Client: The target is a GFA family protein from an unclassified Mesorhizobium.

Target sequence: MTGAERSGGCLCGNIRYRVTSQPRVHYCHCDMCRRATGSAFAVLGWVPSASLWWLKDKPFHRRSSPIAQRGFCRDCGSPITLAYDASPSEIALHVGTFDDPSDLTPHYNYGSGQRLGWICCGIDLPHHDTEERW

Starting nanobody sequence: QVQLQESGGGLVQAGGSLRLSCAASGSLYPIEAMGWYRQAPGKQREFVAISNDVSTLYAGSVKGRFTISRDNAKNTVYLQMNSLEPEDTAVYYCNVQEIYRMYWGQGTQVTVSA

Co-folded model of the target and the binder:
């Protein structure tokens, strides 16, 4: 069986990771993701935590809300991960940090109540909301 | 602060075997992964093998010859190195990861003579 092994990292190369499972991919429109990335929205790929391997440096993580932590590269600032306390068996990677994200197609929208109206991609996909708040 | 005690290196002829061990102590948080890296003279440190609670990952160059294992009660990771080749000559470093940080051992020399 062909493996779903994928690699990625931060802009400066100090963080390198490998995942050994197929990510579950979605758009995220929530205010937290916008601020964490500096983008109008994020694209996140969720994998089982045990399938994620840090092979060089590990991201610096910090609590971003009462329910979540976010990891990023201390050297270059690249946002890397999002983890929820209630779902410790899975972790999200920012899709833009994969070496080849070309087939990591989003399947649904998260945080849709906060979606910017001028974003046209993904509009017909299923909608879900977020509990992450300030 | 985590302290790492490495042992098991040495000189061996090609085709031989060695077993490395690394015991971790002083961690304030559960250890999530333990593994091994190596650095040959003039080269960058490279990944060899790593283990977490459910699985292992190997570099392609050692797959089938090296086996990683853990004794969680002792917070100790082992690397069984079989069919050693001169190209395996390097300083081998233990790597231990907990939720916030990685820790590195001082290194143990492995030398494989032709």
């Amino acid at each position: 069986m062909t493996g779903a092994e994928r690699s990625g990292g931060c802009l400066c190369g100090n963080i390198r990771y490998r995942v050994t499972s197929q990510p579950r991919v979605h758009y995220c429109h929530c205010d937290m993701c916008r601020r964490a990335t500096g983008s109008a929205f994020a694209v996140l790929g969720w994998v089982p935590s045990a399938s994620l391997w840090w092979l060089k440096d590990k991201p610096f993580h910090r609590r971003s809300s009462p329910i979540a932590q976010r990891g990023f590269c201390r050297d270059c600032g690249s946002p890397i991960t999002l983890a929820y306390d209630a779902s410790p068996s899975e972790i999200a990677l920012h899709v833009g940090t994969f070496d080849d994200p070309s087939d990591l197609t989003p399947h649904y929208n998260y945080g849709s109540g906060q979606r910017l109206g001028w974003i046209c991609c993904g509009i017909d996909l299923p909608h879900h909301d977020t509990e992450e708040r300030w | 602060q985590v302290q790492l005690q490495e042992s098991g290196g040495g000189l061996v002829q090609a085709g031989g075997s060695l077993r490395l061990s690394c015991a971790a102590s002083g961690s304030l948080y559960p250890i999530e992964a333990m593994g091994w890296y190596r650095q040959a003279p003039g080269k960058q440190r490279e990944f060899v093998a790593i283990s977490n609670d459910v699985s292992t990952l190997y570099a392609g160059s050692v797959k089938g010859r090296f086996t990683i294992s853990r004794d969680n009660a002792k917070n100790t990771v082992y690397l069984q190195m079989n069919s050693l080749e001169p190209e395996d000559t390097a300083v081998y470093y233990c790597n231990v990861q907990e939720i916030y940080r990685m820790y590195w051992g001082q290194g143990t020399q492995v030398t494989v003579s032709a």

Consultant: Every structure and outcome discussed here comes from computed predictions, and none from measurement.

Client: Numbering each chain sequentially, take the binder edits E32S and L57I. E32 in CDR1 forms a salt bridge with target K58, and L57 in CDR2 rests against target R18 and W53. How well does this variant bind?

Consultant: It is predicted to bind far less well, so the starting design remains the current lead. No reliable binding arrangement emerges. Serine removes the charge and isoleucine branches closer to the backbone, and either could be responsible.

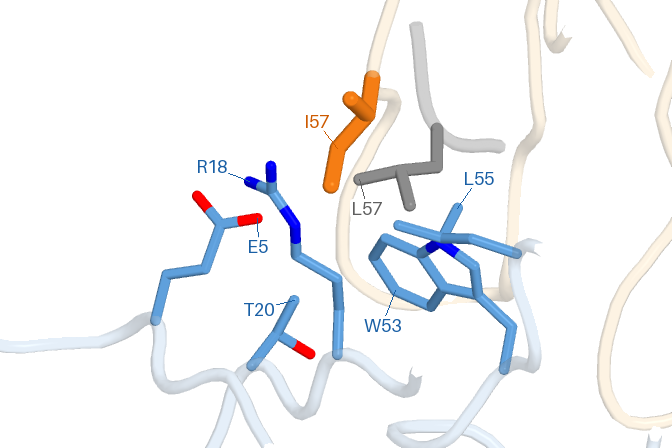
Binder edit L57I is shown near target R18, W53 and L55, with the old side chain gray, the new one orange and target residues blue. Here and below, any dashes link polar atoms that lie close in one sampled model; some don't hold up in repeat predictions, and the text doesn't count them.

Client: Binder R101 in CDR3 has no consistent target contact. How does R101G alter the interaction?

Consultant: The predicted interaction is about the same, and the edit is not kept. G101 grazes target K58, while binder I99 loses its backbone hydrogen bond to that residue. The arginine side chain appears dispensable.

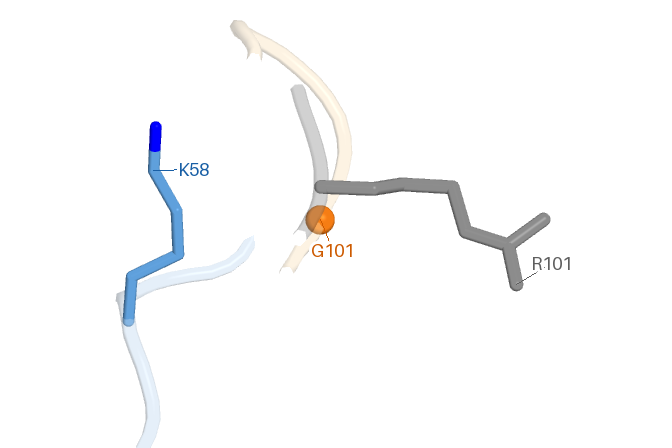
Binder edit R101G is shown with target K58.

Client: Binder S55 in CDR2 lies against target W53, and binder Y100 in CDR3 just brushes target K58 and H61. Do S55V and Y100Q leave binding intact?

Consultant: No, they severely impair predicted binding, and both are dropped. The variant cannot be placed on the target with confidence. Valine may fit poorly beside W53, but the loss of the tyrosine could also matter.

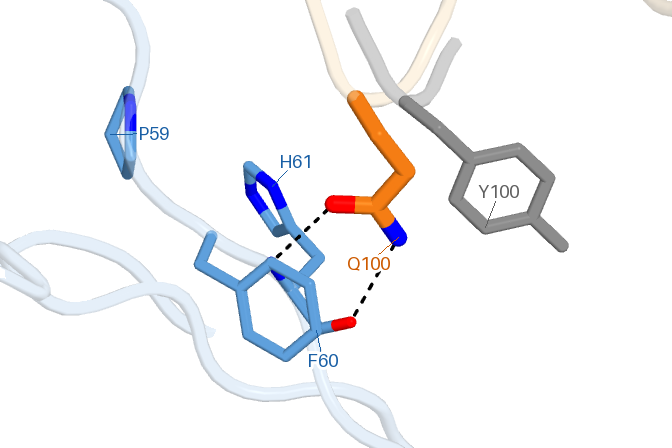
Binder edit Y100Q is shown with target P59, F60 and H61.

Client: Binder L57 contacts target R18 and W53, while binder M102 in CDR3 lies along target K56, D57 and K58. With L57F and M102Q, would the binder lose grip?

Consultant: Yes, its modelled grip loosens greatly, so the current lead stands. There is no dependable complex to inspect. A rigid ring might crowd W53, or polar glutamine might replace methionine's nonpolar contacts poorly.

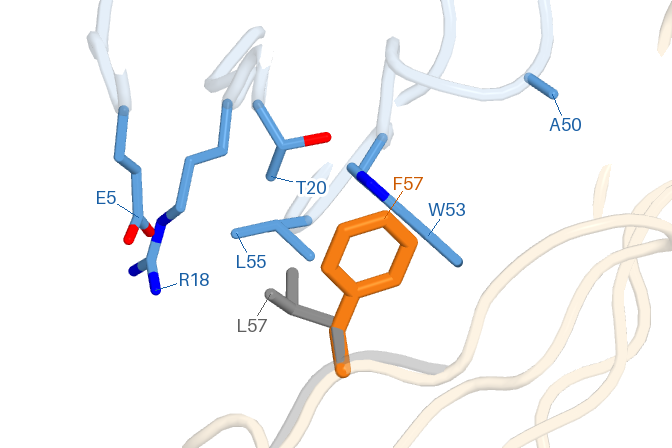
Binder edit L57F is overlaid on the earlier design's pose, near target R18, T20 and W53.

Client: Binder I50 in CDR2 touches target W53, and the backbone of binder I99 in CDR3 hydrogen-bonds to target K58. After I50L and I99P, how well does it bind?

Consultant: Probably better than before, according to the prediction, and this becomes the current lead. L50 still meets W53, and P99 keeps the backbone bond, so the contacts alone don't explain the gain. Leucine may fit the ring better, or proline may stiffen the loop in a useful shape. Neither edit can take sole credit.

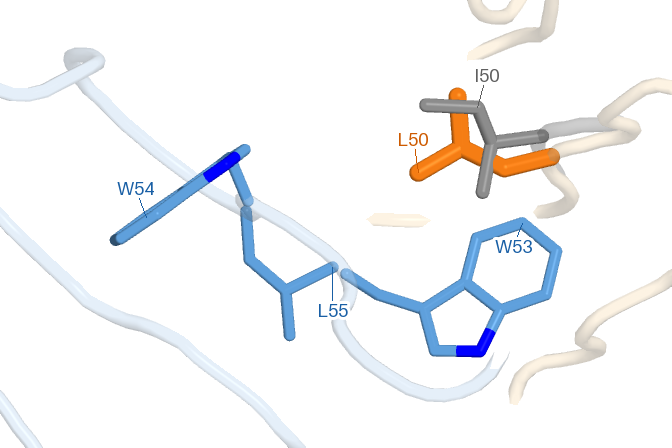
Binder edit I50L is shown with target W53, W54 and L55.

Client: Binder N52 in CDR2 hydrogen-bonds to the backbone of target A50 and touches target W53. Binder L57 meets target R18 and W53. What do N52R and L57V do to the interaction?

Consultant: The computed interaction is greatly diminished, and neither edit carries forward. The binder's placement becomes uncertain. Arginine may be too long to reproduce asparagine's bond, and valine may fall short of leucine's contacts.

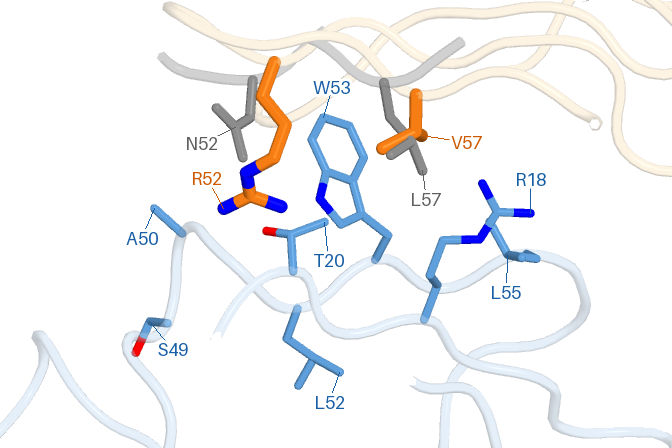
Binder edits L57V and N52R are shown with target R18, A50 and W53.

Client: Consider N52L with E98W. Binder N52 contacts target A50 and W53, and binder E98 in CDR3 bonds through its backbone to target K58. Is binding preserved?

Consultant: No, predicted binding suffers badly, and the current lead is unchanged. No convincing bound structure appears. Leucine resembles asparagine in size, but its side chain cannot hydrogen-bond, which is a plausible cause. The bulky tryptophan could also disturb CDR3.

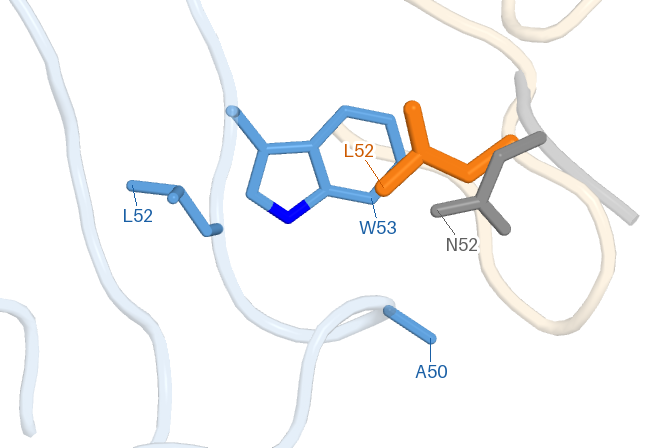
Binder edit N52L is overlaid on the earlier design's pose, with target A50, L52 and W53.

Client: Binder S55 and L57 both touch target W53, and L57 also reaches target R18. Would S55N with L57M cost the binder any grip?

Consultant: Yes, its grip is expected to loosen, so the pair is set aside. N55 keeps the W53 contact and adds a hydrogen bond to the backbone of target A50, while M57 still meets R18 and W53. These contacts don't account for the decline. Perhaps holding flexible methionine in place costs more than the new bond returns.

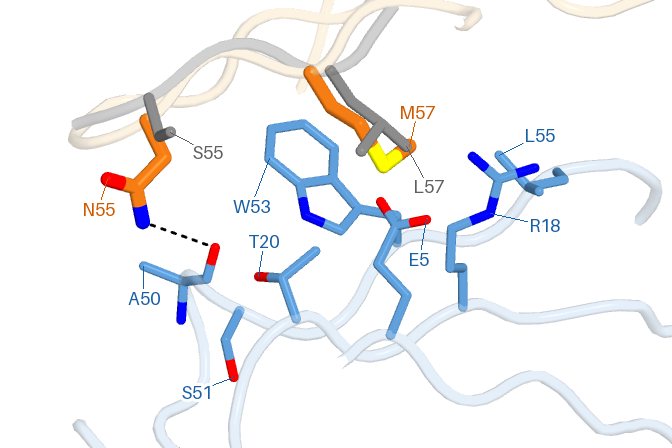
Binder edits L57M and S55N are shown with target R18, A50 and W53.

Client: Binder E32 pairs with target K58, and binder L57 sits against target R18 and W53. How well does a variant with E32R and L57N bind?

Consultant: Far less well, the prediction says, and it is discarded. Its position on the target is unresolved. Arginine would put a positive charge near K58, and asparagine would put a polar group against W53, so both are plausible liabilities.

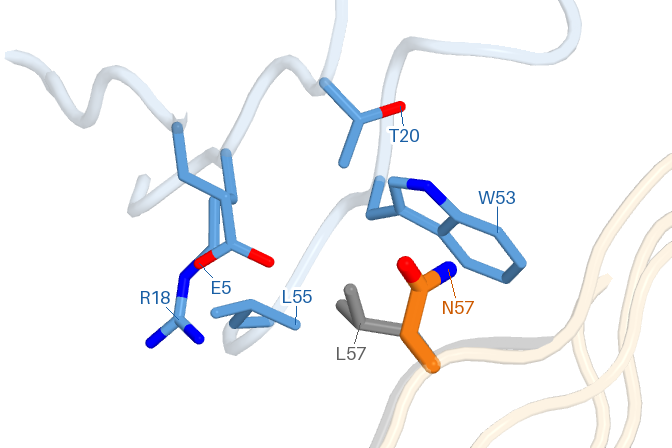
Binder edit L57N is overlaid on the earlier design's pose, near target R18, W53 and L55.

Client: Binder Q97 in CDR3 hydrogen-bonds to the backbone of target W54. How does Q97F change the interaction?

Consultant: The predicted interaction is sharply diminished, so Q97 stays. This edit alone is enough to leave no trustworthy complex. Phenylalanine lacks the amide that likely satisfies the target backbone, and its ring may not fit there.

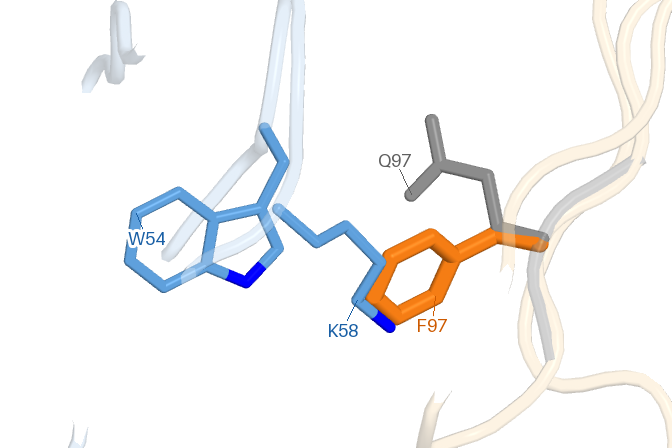
Binder edit Q97F is overlaid on the earlier design's pose, with target W54 and K58.

Client: Binder L50 and L57 both lean on target W53, with L57 also against target R18. Do L50K and L57A leave binding intact?

Consultant: No, modelled binding is heavily impaired, and both leucines remain. No clear binding mode is found. Lysine brings charge to a nonpolar contact and alanine removes most of a side chain, which probably leaves W53 poorly covered.

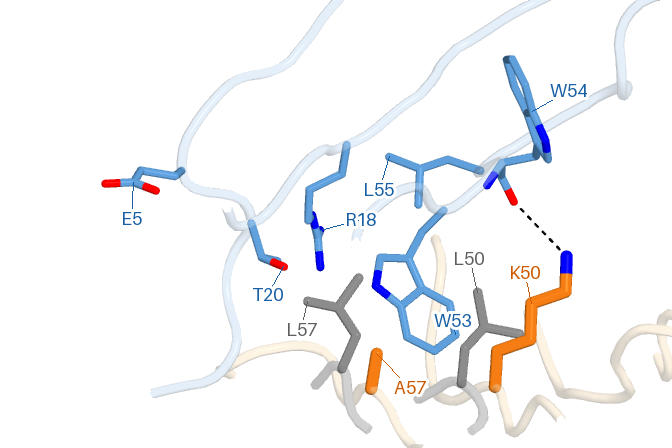
Binder edits L57A and L50K are shown with target R18, W53 and L55.

Client: Binder D53 in CDR2 makes no lasting contact with the target. Would D53S loosen the grip?

Consultant: No, the predicted grip stays about the same, and the current lead keeps D53. Serine makes no regular contact either, which suggests that this side chain contributes little to the interface.

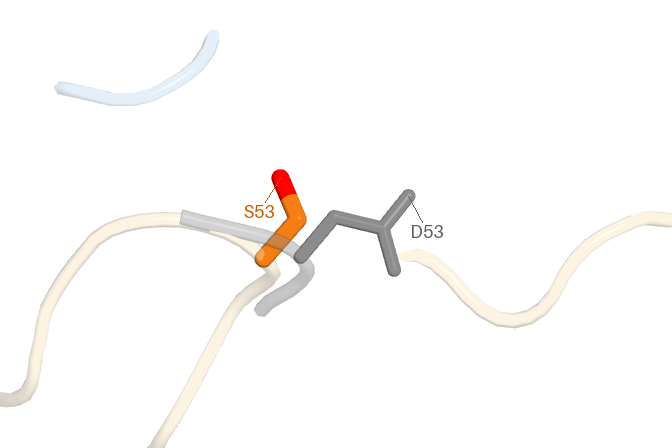
Binder edit D53S is shown, with no target residue near enough to draw.

Client: Binder N52 bonds to the backbone of target A50 and touches target W53. After N52A alone, how well does the nanobody bind?

Consultant: It is expected to bind much less well, so N52 is retained. The variant has no well-defined place on the target. Alanine is unlikely to crowd anything, so the missing amide and its contacts are the likely cause. That also fits the arginine and leucine variants.

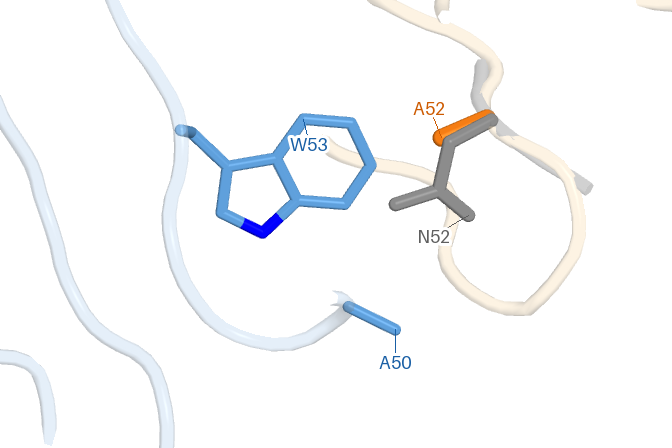
Binder edit N52A is overlaid on the earlier design's pose, with target A50 and W53.

Client: Binder L50 and S55 each contact target W53. How do L50W and S55M affect the interaction?

Consultant: The modelled interaction is much weaker, and neither edit is adopted. The bound geometry is too uncertain to read. Both side chains grow, so crowding around W53 is a reasonable guess.

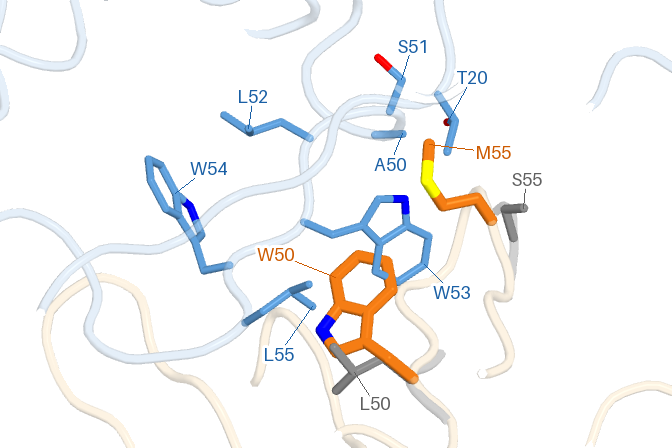
Binder edits L50W and S55M are overlaid on the earlier design's pose, near target A50, W53 and L55.

Client: Binder L28 in CDR1 has no stable target contact, and binder T56 in CDR2 only skims target W53. Does binding hold up with L28T and T56A?

Consultant: Yes, predicted binding improves, and both edits join the current lead. T28 still makes no persistent contact and A56 still only skims W53, so the contacts offer no explanation. Either edit might subtly adjust a loop's shape.

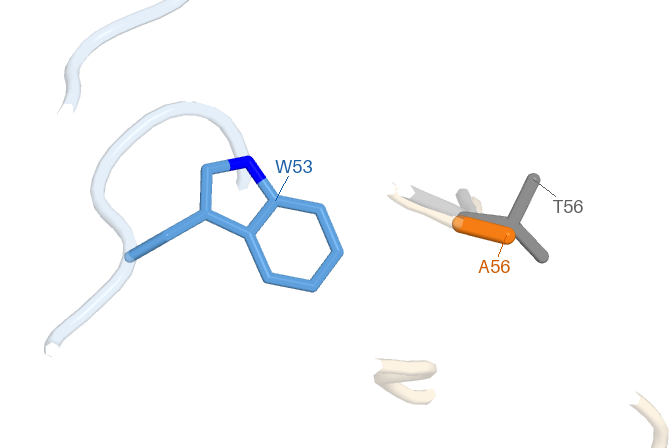
Binder edit T56A is shown with target W53.

Client: Binder E98 hydrogen-bonds through its backbone to target K58. With E98D, would the nanobody lose grip?

Consultant: No, its computed grip tightens, making this the current lead. D98 keeps the same backbone bond and the same charge. The shorter side chain may help settle CDR3, though no new contact at this position explains the gain.

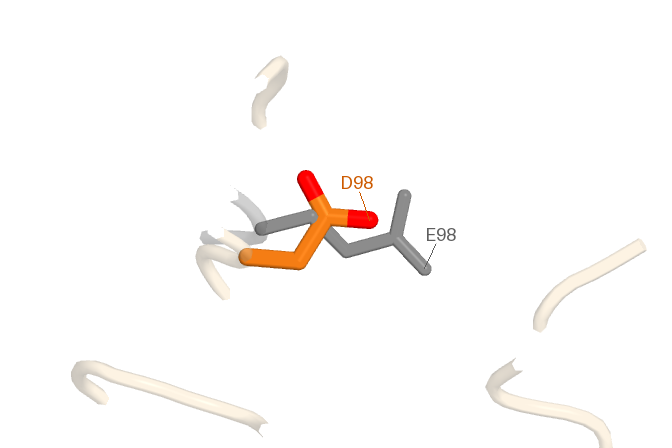
Binder edit E98D is shown, with no target residue within drawing distance.

Client: Which design is best overall?

Consultant: The one carrying L28T, I50L, T56A, E98D and I99P. It is predicted to bind far better than the start, with a confidently modelled interface.

Final sequence: QVQLQESGGGLVQAGGSLRLSCAASGSTYPIEAMGWYRQAPGKQREFVALSNDVSALYAGSVKGRFTISRDNAKNTVYLQMNSLEPEDTAVYYCNVQDPYRMYWGQGTQVTVSA

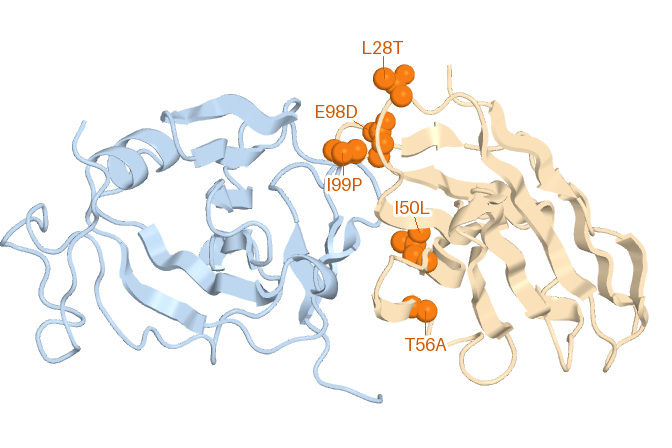
The whole final complex is shown with the target pale blue, the binder pale orange and side chains that differ from the start as orange spheres.

Client: What does this target want from a binder?

Consultant: The predictions favor medium-sized nonpolar side chains around target W53, which sits in a strand. Leucine suits binder positions 50 and 57, and the latter also reaches target R18. Every variant replacing L57 fares worse, although each carries another edit too. Binder F47 and V54 add contacts with target L55 and A50, respectively.

They also favor polar side chains that bond to the target's backbone: binder N52 to target A50, binder Q97 to target W54, and the binder's framework Y37 to target L55. Single edits support keeping N52 and Q97, while Y37 is untested.

At the target's K56 to K58 loop, the favored design keeps binder E32 for the salt bridge, D98 for a backbone bond, and M102, which lies along the loop and also reaches target W54. The backbone bond from binder position 99 is not among the final contacts.

The predictions argue against removing the amides at binder positions 52 and 97. More tentatively, they disfavor bulk or charge around target W53, larger residues at binder position 55, and loss of the acid at position 32. The predicted gains come from modest edits that preserve the central contacts.